A minibinder for a ricin B lectin domain-containing protein

An arginine on a target loop is our landmark, with binder tyrosines and an acidic binder loop gathered around it. The target is a ricin B lectin domain-containing protein from Orbiliaceae, possibly just one domain of it. Every structure and outcome here is computed rather than measured, so the effects on binding may be mistaken.

Target: MSFAPAQYYIYGSGPFANRTVSRSTIEDRSLFPKQIWLLSPGTQISFPWTVIKSDTGYVFQSRGASIGEDEEAVVAIINERWNTYIDWTVEPVQNDEDIYRIRTQDGKYWTIEEERGRAGNRIVLRNSGEGVQDFRIVRINTDLTEEEYEYAYHRTNHREHRGSGKGLDADPQSRFGYGKRQKTFCS

Starting binder: MRRRRLRLVRETETIEGEDYLYYYIVYEGDEDDDDAALAIILPFSDVFWFGDRRYRFEQARELLRRLNQ

Modelled complex:
């Protein structure tokens, strides 16, 4: 079974079935990539995913940003000039119609990190079997409009390997600039 | 009124020796919180997202004006 170009919601599975996988409504204000979370229980707002087929896999987009990896975190690449998104492979889990695993082409899987963070549990990349890697991916019953498809397609035209524009110093948790950027207020 | 006002904040971030000018939306009073951005707006992008809706860059100020009424 394969995905059509459409919008989807992504949920955890098993004990996580009532929690969604999404960007947070509130994120750090830097230009660095934005963490993808298994959102905390009780979170009321999550965002759908736009999924389109590429030549070698699937491109996932959240709020217009394509999904890639930054130091083993699954992230939304909000700065189009960095062009570091990944073509994802989506594998069905046997006998379970809407349960899937999502991986890089070289076998690193979306995995729910055990440690809690600000918006929930981070989605990270690990080898097969190294944590909870099953997700329920549910199609929204509305096909993409031509405009939506063309927007998503244009965002995929700048394919690149991860990491070249993301190799800034700092450990993974401080790398996104929490408290480290100078701010200049305007308005 | 109990609804918090929204602010459009201009920011410059230096990455690998280059300066990037951009904007973010935040509730008034949260301007000093690095983790309170509701939207990030890049001037060179066609669109930005606020909530679950897409807007053109030039619409940002009018959007906030309407929401702050």
């Amino acid at each position: 079974m394969s995905f059509a170009p459409a919008q989807y919601y992504i949920y955890g599975s098993g004990p996580f079935a009532n929690r969604t996988v999404s960007r947070s409504t509130i994120e750090d204000r830097s230009l660095f990539p934005k963490q993808i979370w298994l959102l905390s229980p009780g979170t009321q707002i999550s965002f759908p995913w736009t999924v389109i087929k590429s030549d070698t896999g699937y491109v996932f987009q959240s709020r217009g940003a394509s999904i890639g990896e930054d130091e083993e975190a699954v992230v939304a690449i909000i700065n189009e000039r960095w062009n570091t998104y990944i073509d994802w492979t989506v594998e069905p889990v046997q006998n379970d119609e809407d349960i899937y695993r999502i991986r890089t082409q070289d076998g690193k899987y979306w995995t729910i990190e055990e440690e809690r963070g600000r918006a929930g549990n981070r989605i990270v990349l690990r080898n097969s079997g190294e944590g909870v890697q099953d997700f329920r991916i549910v199609r929204i019953n509305t096909d993409l409009t031509e405009e939506e498809y063309e927007y998503a397609y244009h965002r995929t035209n700048h394919r690149e390997h991860r990491g070249s524009g993301k190799g800034l110093d700092a450990d993974p948790q401080s790398r996104f600039g929490y408290g480290k950027r100078q701010k200049t207020f305007c308005s | 009124m109990r609804r918090r006002r929204l602010r459009l904040v201009r920011e410059t971030e230096t990455i690998e020796g280059e300066d990037y000018l951009y904007y973010y939306i935040v509730y008034e009073g949260d301007e000093d919180d690095d983790d309170a951005a509701l939207a990030i707006i890049l001037p060179f992008s066609d669109v930005f997202w606020f909530g679950d809706r897409r807007y053109r860059f030039e619409q940002a100020r009018e959007l906030l004006r309407r929401l702050n009424q």

That arginine is the target's R29. Nearby lie its L31 and W82, and elsewhere the binder meets a target helix bearing E147 and Y151. Edits are always to the binder, and each candidate is compared with the parent, the best design so far.

1. We begin with E13Q in strand 1, E16K in the following loop and Y20V in strand 2. The modelled interface improves, and all three carry forward. Q13 keeps the hydrogen bond to the target's L31 backbone and now rests against L31 instead of S30 and R181. K16 leaves target L168 and only grazes W82, while the smaller V20 still meets L31. The credit cannot be divided.

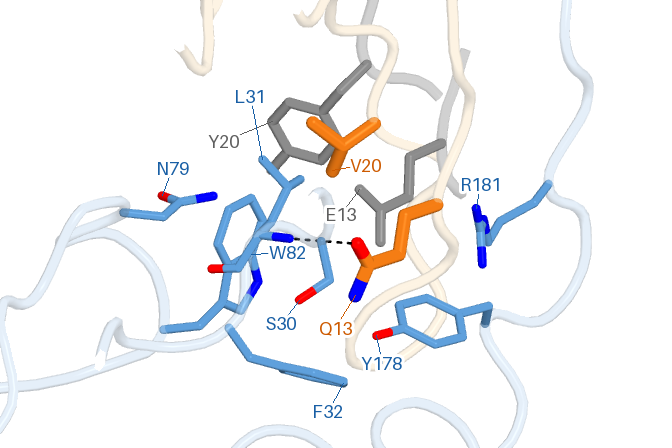
E13Q and Y20V near target S30, L31, W82 and R181, with old side chains gray, new ones orange and target residues blue. Throughout, dashed lines are the polar contacts of just the one model drawn; the description keeps to bonds found in a majority of the models.

2. With L8E in strand 1 and A37P in a loop, the modelled interface deteriorates sharply. No reliable pose emerges. L8 had no stable target contact, but A37 lay against target R29 and hydrogen-bonded to E27, backbone to backbone. Proline lacks an amide hydrogen and may disrupt that pairing, though charging position 8 could also harm the fold.

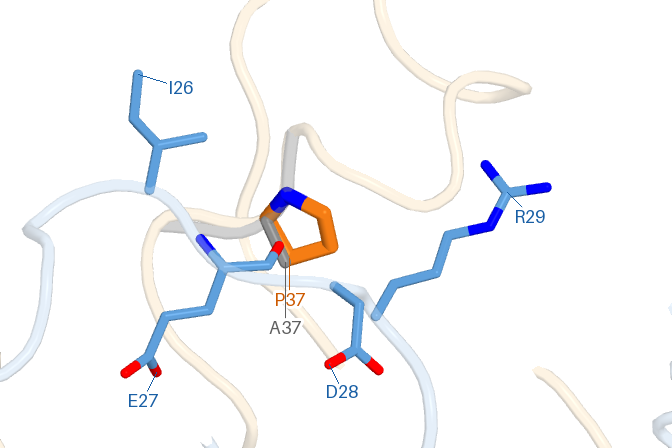
A37P, laid onto the parent's pose, beside target I26, E27, D28 and R29.

3. R54M, alone in strand 5, improves the modelled interface and joins the parent. The arginine formed a salt bridge with target E147 and touched Y151. Methionine lies against E147, E148 and Y151, and its backbone hydrogen-bonds to E148. Binder W49 also reaches E148. Despite this helix's acidic residues, a flexible nonpolar side chain apparently suits the spot better than a positive charge.

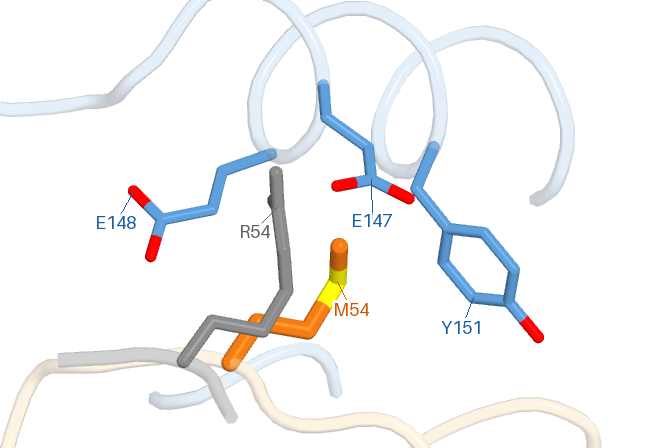
R54M with target E147, E148 and Y151.

4. Next come V9N in strand 1 and the loop edits D32E and G51E. The modelled interface holds level, so the parent stays. The pose shifts, position 9 lets go of target K183, and position 32 trades its K183 salt bridge for a glancing touch on R29. E51 retains the backbone hydrogen bond to target R63. The lost contacts seem dispensable, or are compensated.

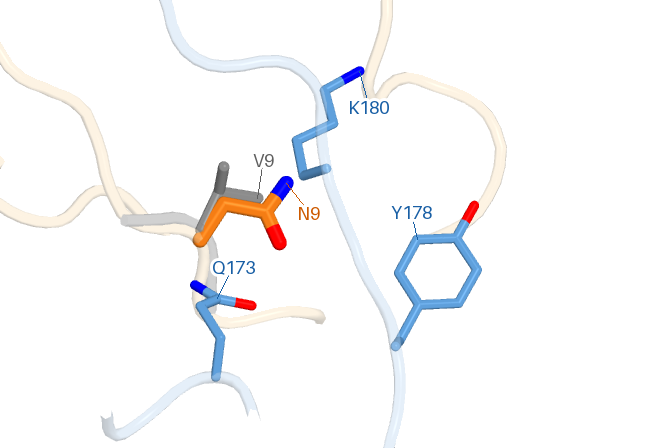
V9N, with the parent laid onto the new pose, near target Q173, Y178 and K180.

5. Under L38Q, in strand 3, the modelled interface deteriorates badly. Either residue hydrogen-bonds through its backbone to target R63, so the direct contact explains little. However, binder A36 loses its backbone pairing with target E27, and binder G51 its bond to R63. Perhaps leucine's nonpolar side chain holds these loops in place and polar glutamine cannot.

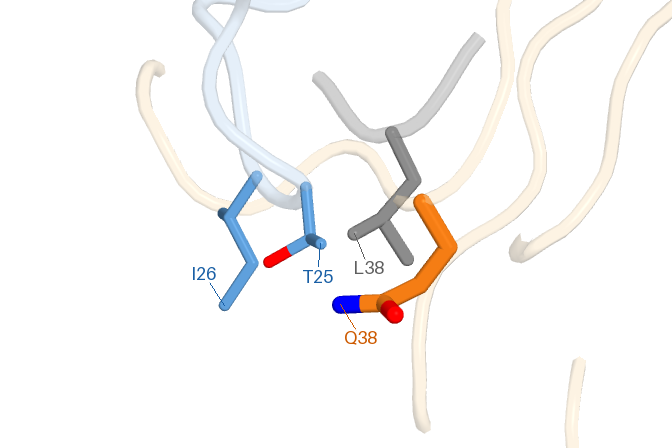
L38Q beside target T25 and I26.

6. Q13E restores the original strand 1 glutamate, alongside R61A in the helix. The modelled interface is essentially unchanged, and neither is kept. E13 preserves the hydrogen bond to the target's L31 backbone, though it no longer nestles against that residue. A61 loses a faint contact with target C186. This suggests that position 13 accepts either an amide or an acid.

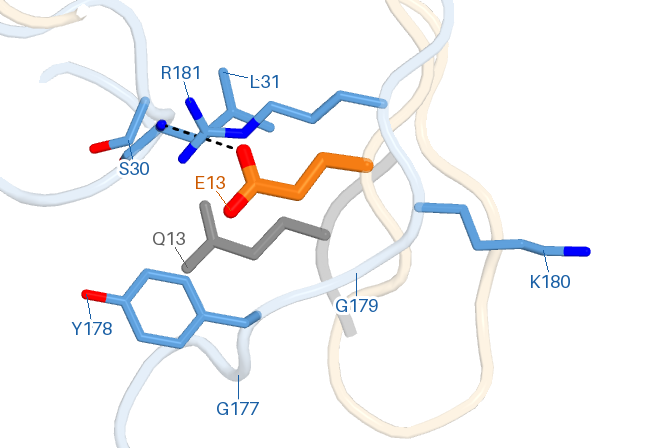
Q13E near target S30, L31 and R181.

7. Now take Q13S in strand 1, D33E in the acidic loop and W49Q in strand 4. The modelled interface deteriorates greatly. Short S13 loses the bond to target L31, while E33 gains a backbone bond to R29. W49 covered target R63, G64, L144 and E148, whereas glutamine keeps only R63, albeit with hydrogen bonds. Losing the broad ring is a plausible cause, but so is shortening position 13.

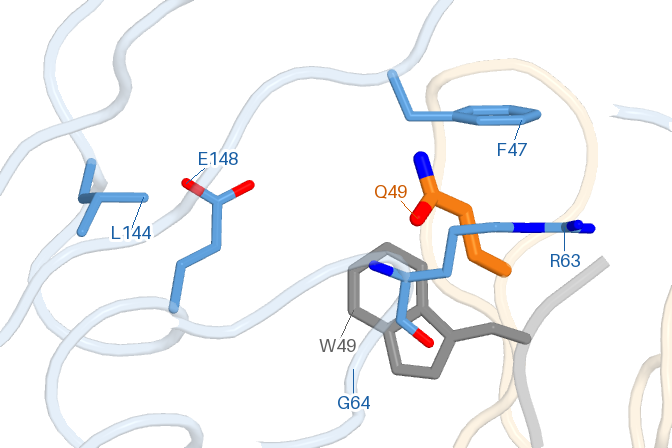
W49Q with target R63, G64, L144 and E148.

8. The modelled interface deteriorates with R7Y in strand 1, E31W in the acidic loop and R56K in strand 5. Y7 moves from grazing target C186 to leaning on F185. W31 keeps F185 and adds backbone bonds to target R29 and K183, and K56 preserves the salt bridge to E147. These contacts don't explain the decline, although farther away binder W49 loses E148 and R53 loses D143.

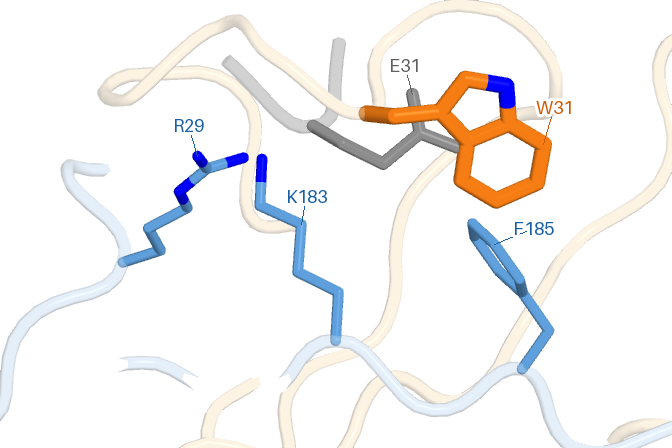
E31W with target R29, K183 and F185.

9. Two loop edits, F44E and D46G, come together. The modelled interface improves, and both enter the parent. F44 had no lasting target contact, but glutamate forms a salt bridge with target R81, which binder I15 and V20 now touch too. Glycine gives up the aspartate's contact with target Y151. Charge pairing may explain the gain, though glycine's flexibility could contribute.

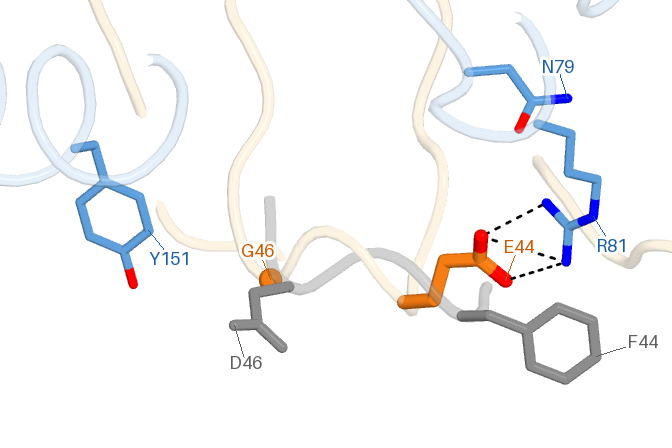
F44E and D46G with target N79, R81 and Y151.

10. This candidate combines V20Q in strand 2, D35K in the acidic loop and W49Q in strand 4, and the modelled interface deteriorates steeply. Q20 still touches target L31 and R81. K35 replaces a salt bridge to target R118 with a meeting of like charges, and Q49 loses G64 and E148. Both candidates containing W49Q fare badly, which implicates it without isolating it.

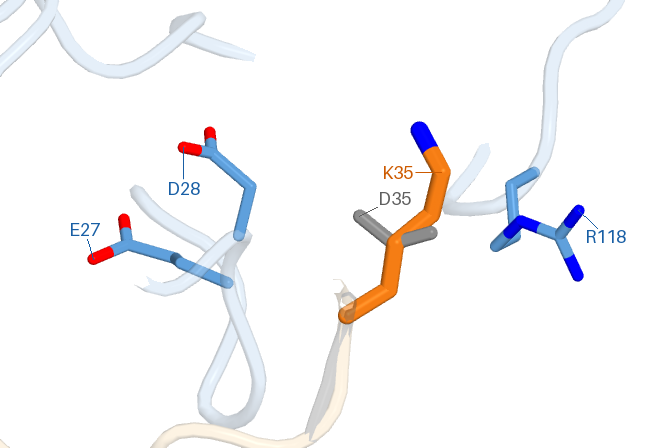
D35K, with the parent laid onto the new pose, near target E27, D28 and R118.

11. D35Y, at the same loop position, leaves the modelled interface about where it was, and the parent stands. The salt bridge and backbone bond to target R118 disappear, but the ring lies against R118 and D28. Aromatic contact can apparently substitute for charge pairing here.

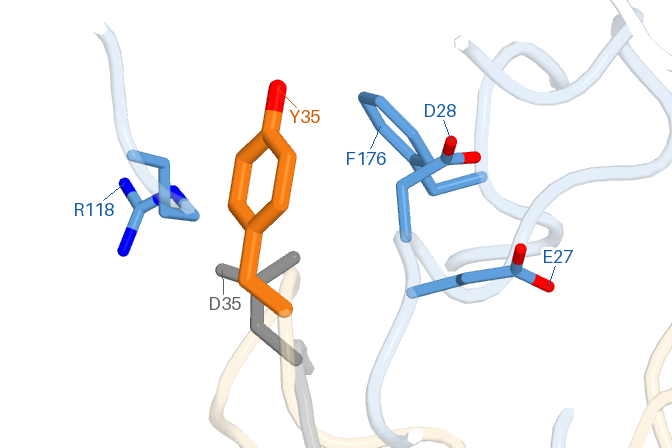
D35Y near target E27, D28, R118 and F176.

12. For Y22H in strand 2, the modelled interface shows no real change, so tyrosine stays. Histidine retains the hydrogen bond to the target's R29 backbone and the contact with L31, but no longer lies against R29 and S30. Binder L8 and R10 also lose their backbone pairing with target C186 and T184. A smaller hydrogen-bonding ring seems sufficient.

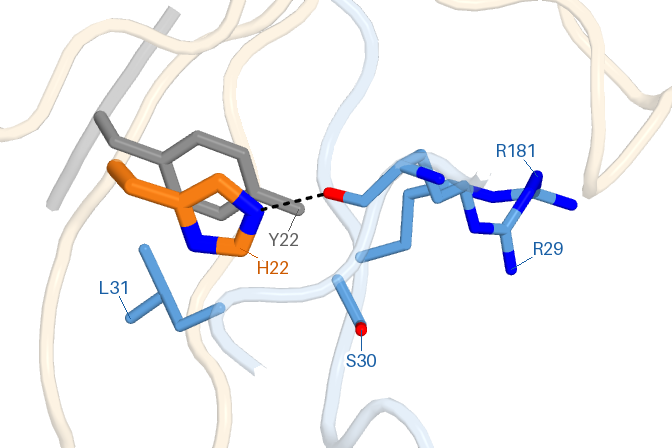
Y22H with target R29, S30, L31 and R181.

13. Shortening a loop side chain with E44D makes little difference to the modelled interface, and we keep glutamate. Aspartate forms the same salt bridge with target R81, suggesting that either acid can reach it.

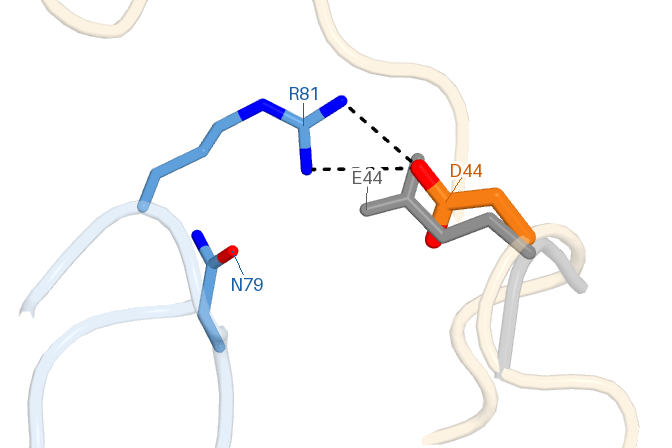
E44D with target N79 and R81.

14. E11K reverses a charge in strand 1. The modelled interface neither improves nor deteriorates appreciably, and the parent remains. The salt bridge to target R181 goes, lysine sits near the equally positive R29, and the pose shifts, parting binder L8 from target C186. The contacts don't explain this tolerance.

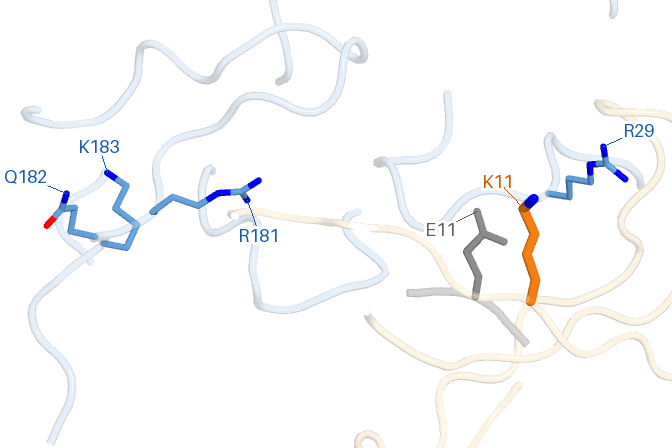
E11K near target R29, R181, Q182 and K183.

15. With I40N in strand 3 and L42F in the next loop, the modelled interface deteriorates. Asparagine keeps target R29 and hydrogen-bonds to the D28 and S30 backbones, but abandons I78. Phenylalanine meets target L31 and N79, as leucine did, while binder A36 loses its pairing with E27. Lost nonpolar contact or added bulk may outweigh the new bonds.

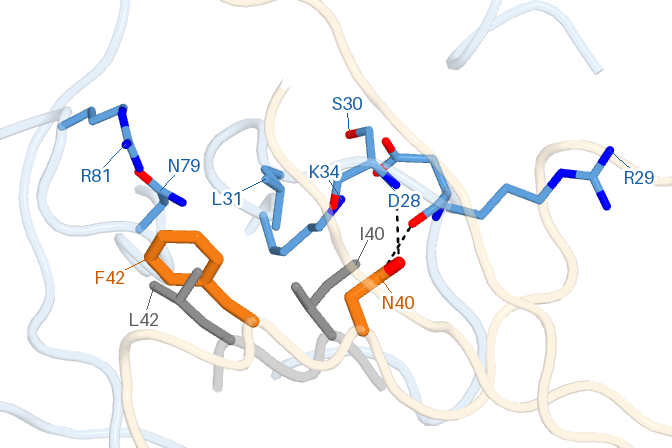
I40N and L42F near target D28, R29, S30, L31 and N79.

The best design is candidate 9, carrying E13Q, E16K, Y20V, F44E, D46G and R54M. Its modelled interface improves greatly on the start and is confidently predicted.

Final binder: MRRRRLRLVRETQTIKGEDVLYYYIVYEGDEDDDDAALAIILPESGVFWFGDRMYRFEQARELLRRLNQ

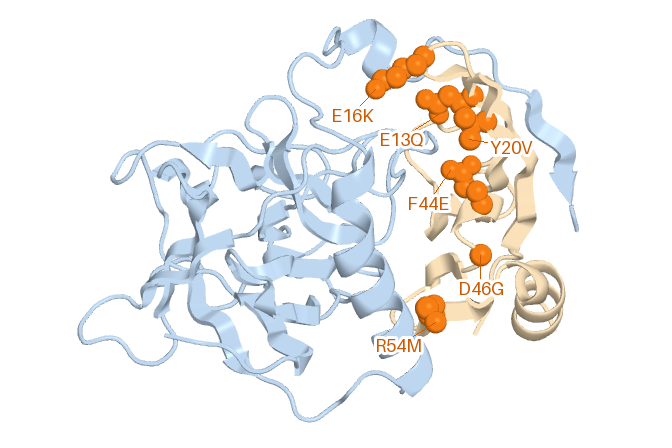
The final complex, with the target pale blue, the binder pale orange and side chains that differ from the start as orange spheres.

So what does this target want? Around its E27, R29 and L31, the predictions favor a binder that preserves backbone pairing through A36 and A37, with a hydrogen-bonding ring at 22, glutamine or glutamate at 13, and aliphatic residues at 38, 40 and 42. Facing the target's helix, they favor methionine over arginine at 54, and probably tryptophan at 49. Either acid at 44 suits target R81, and aspartate or tyrosine at 35 suits R118.

The clearest thing to avoid is glutamine at binder position 38. Proline at 37, lysine at 35, asparagine at 40 and glutamine at 49 are also suspect, though each appears only alongside other edits. Overall, the predictions favor keeping the nonpolar supports over trading them for extra hydrogen bonds.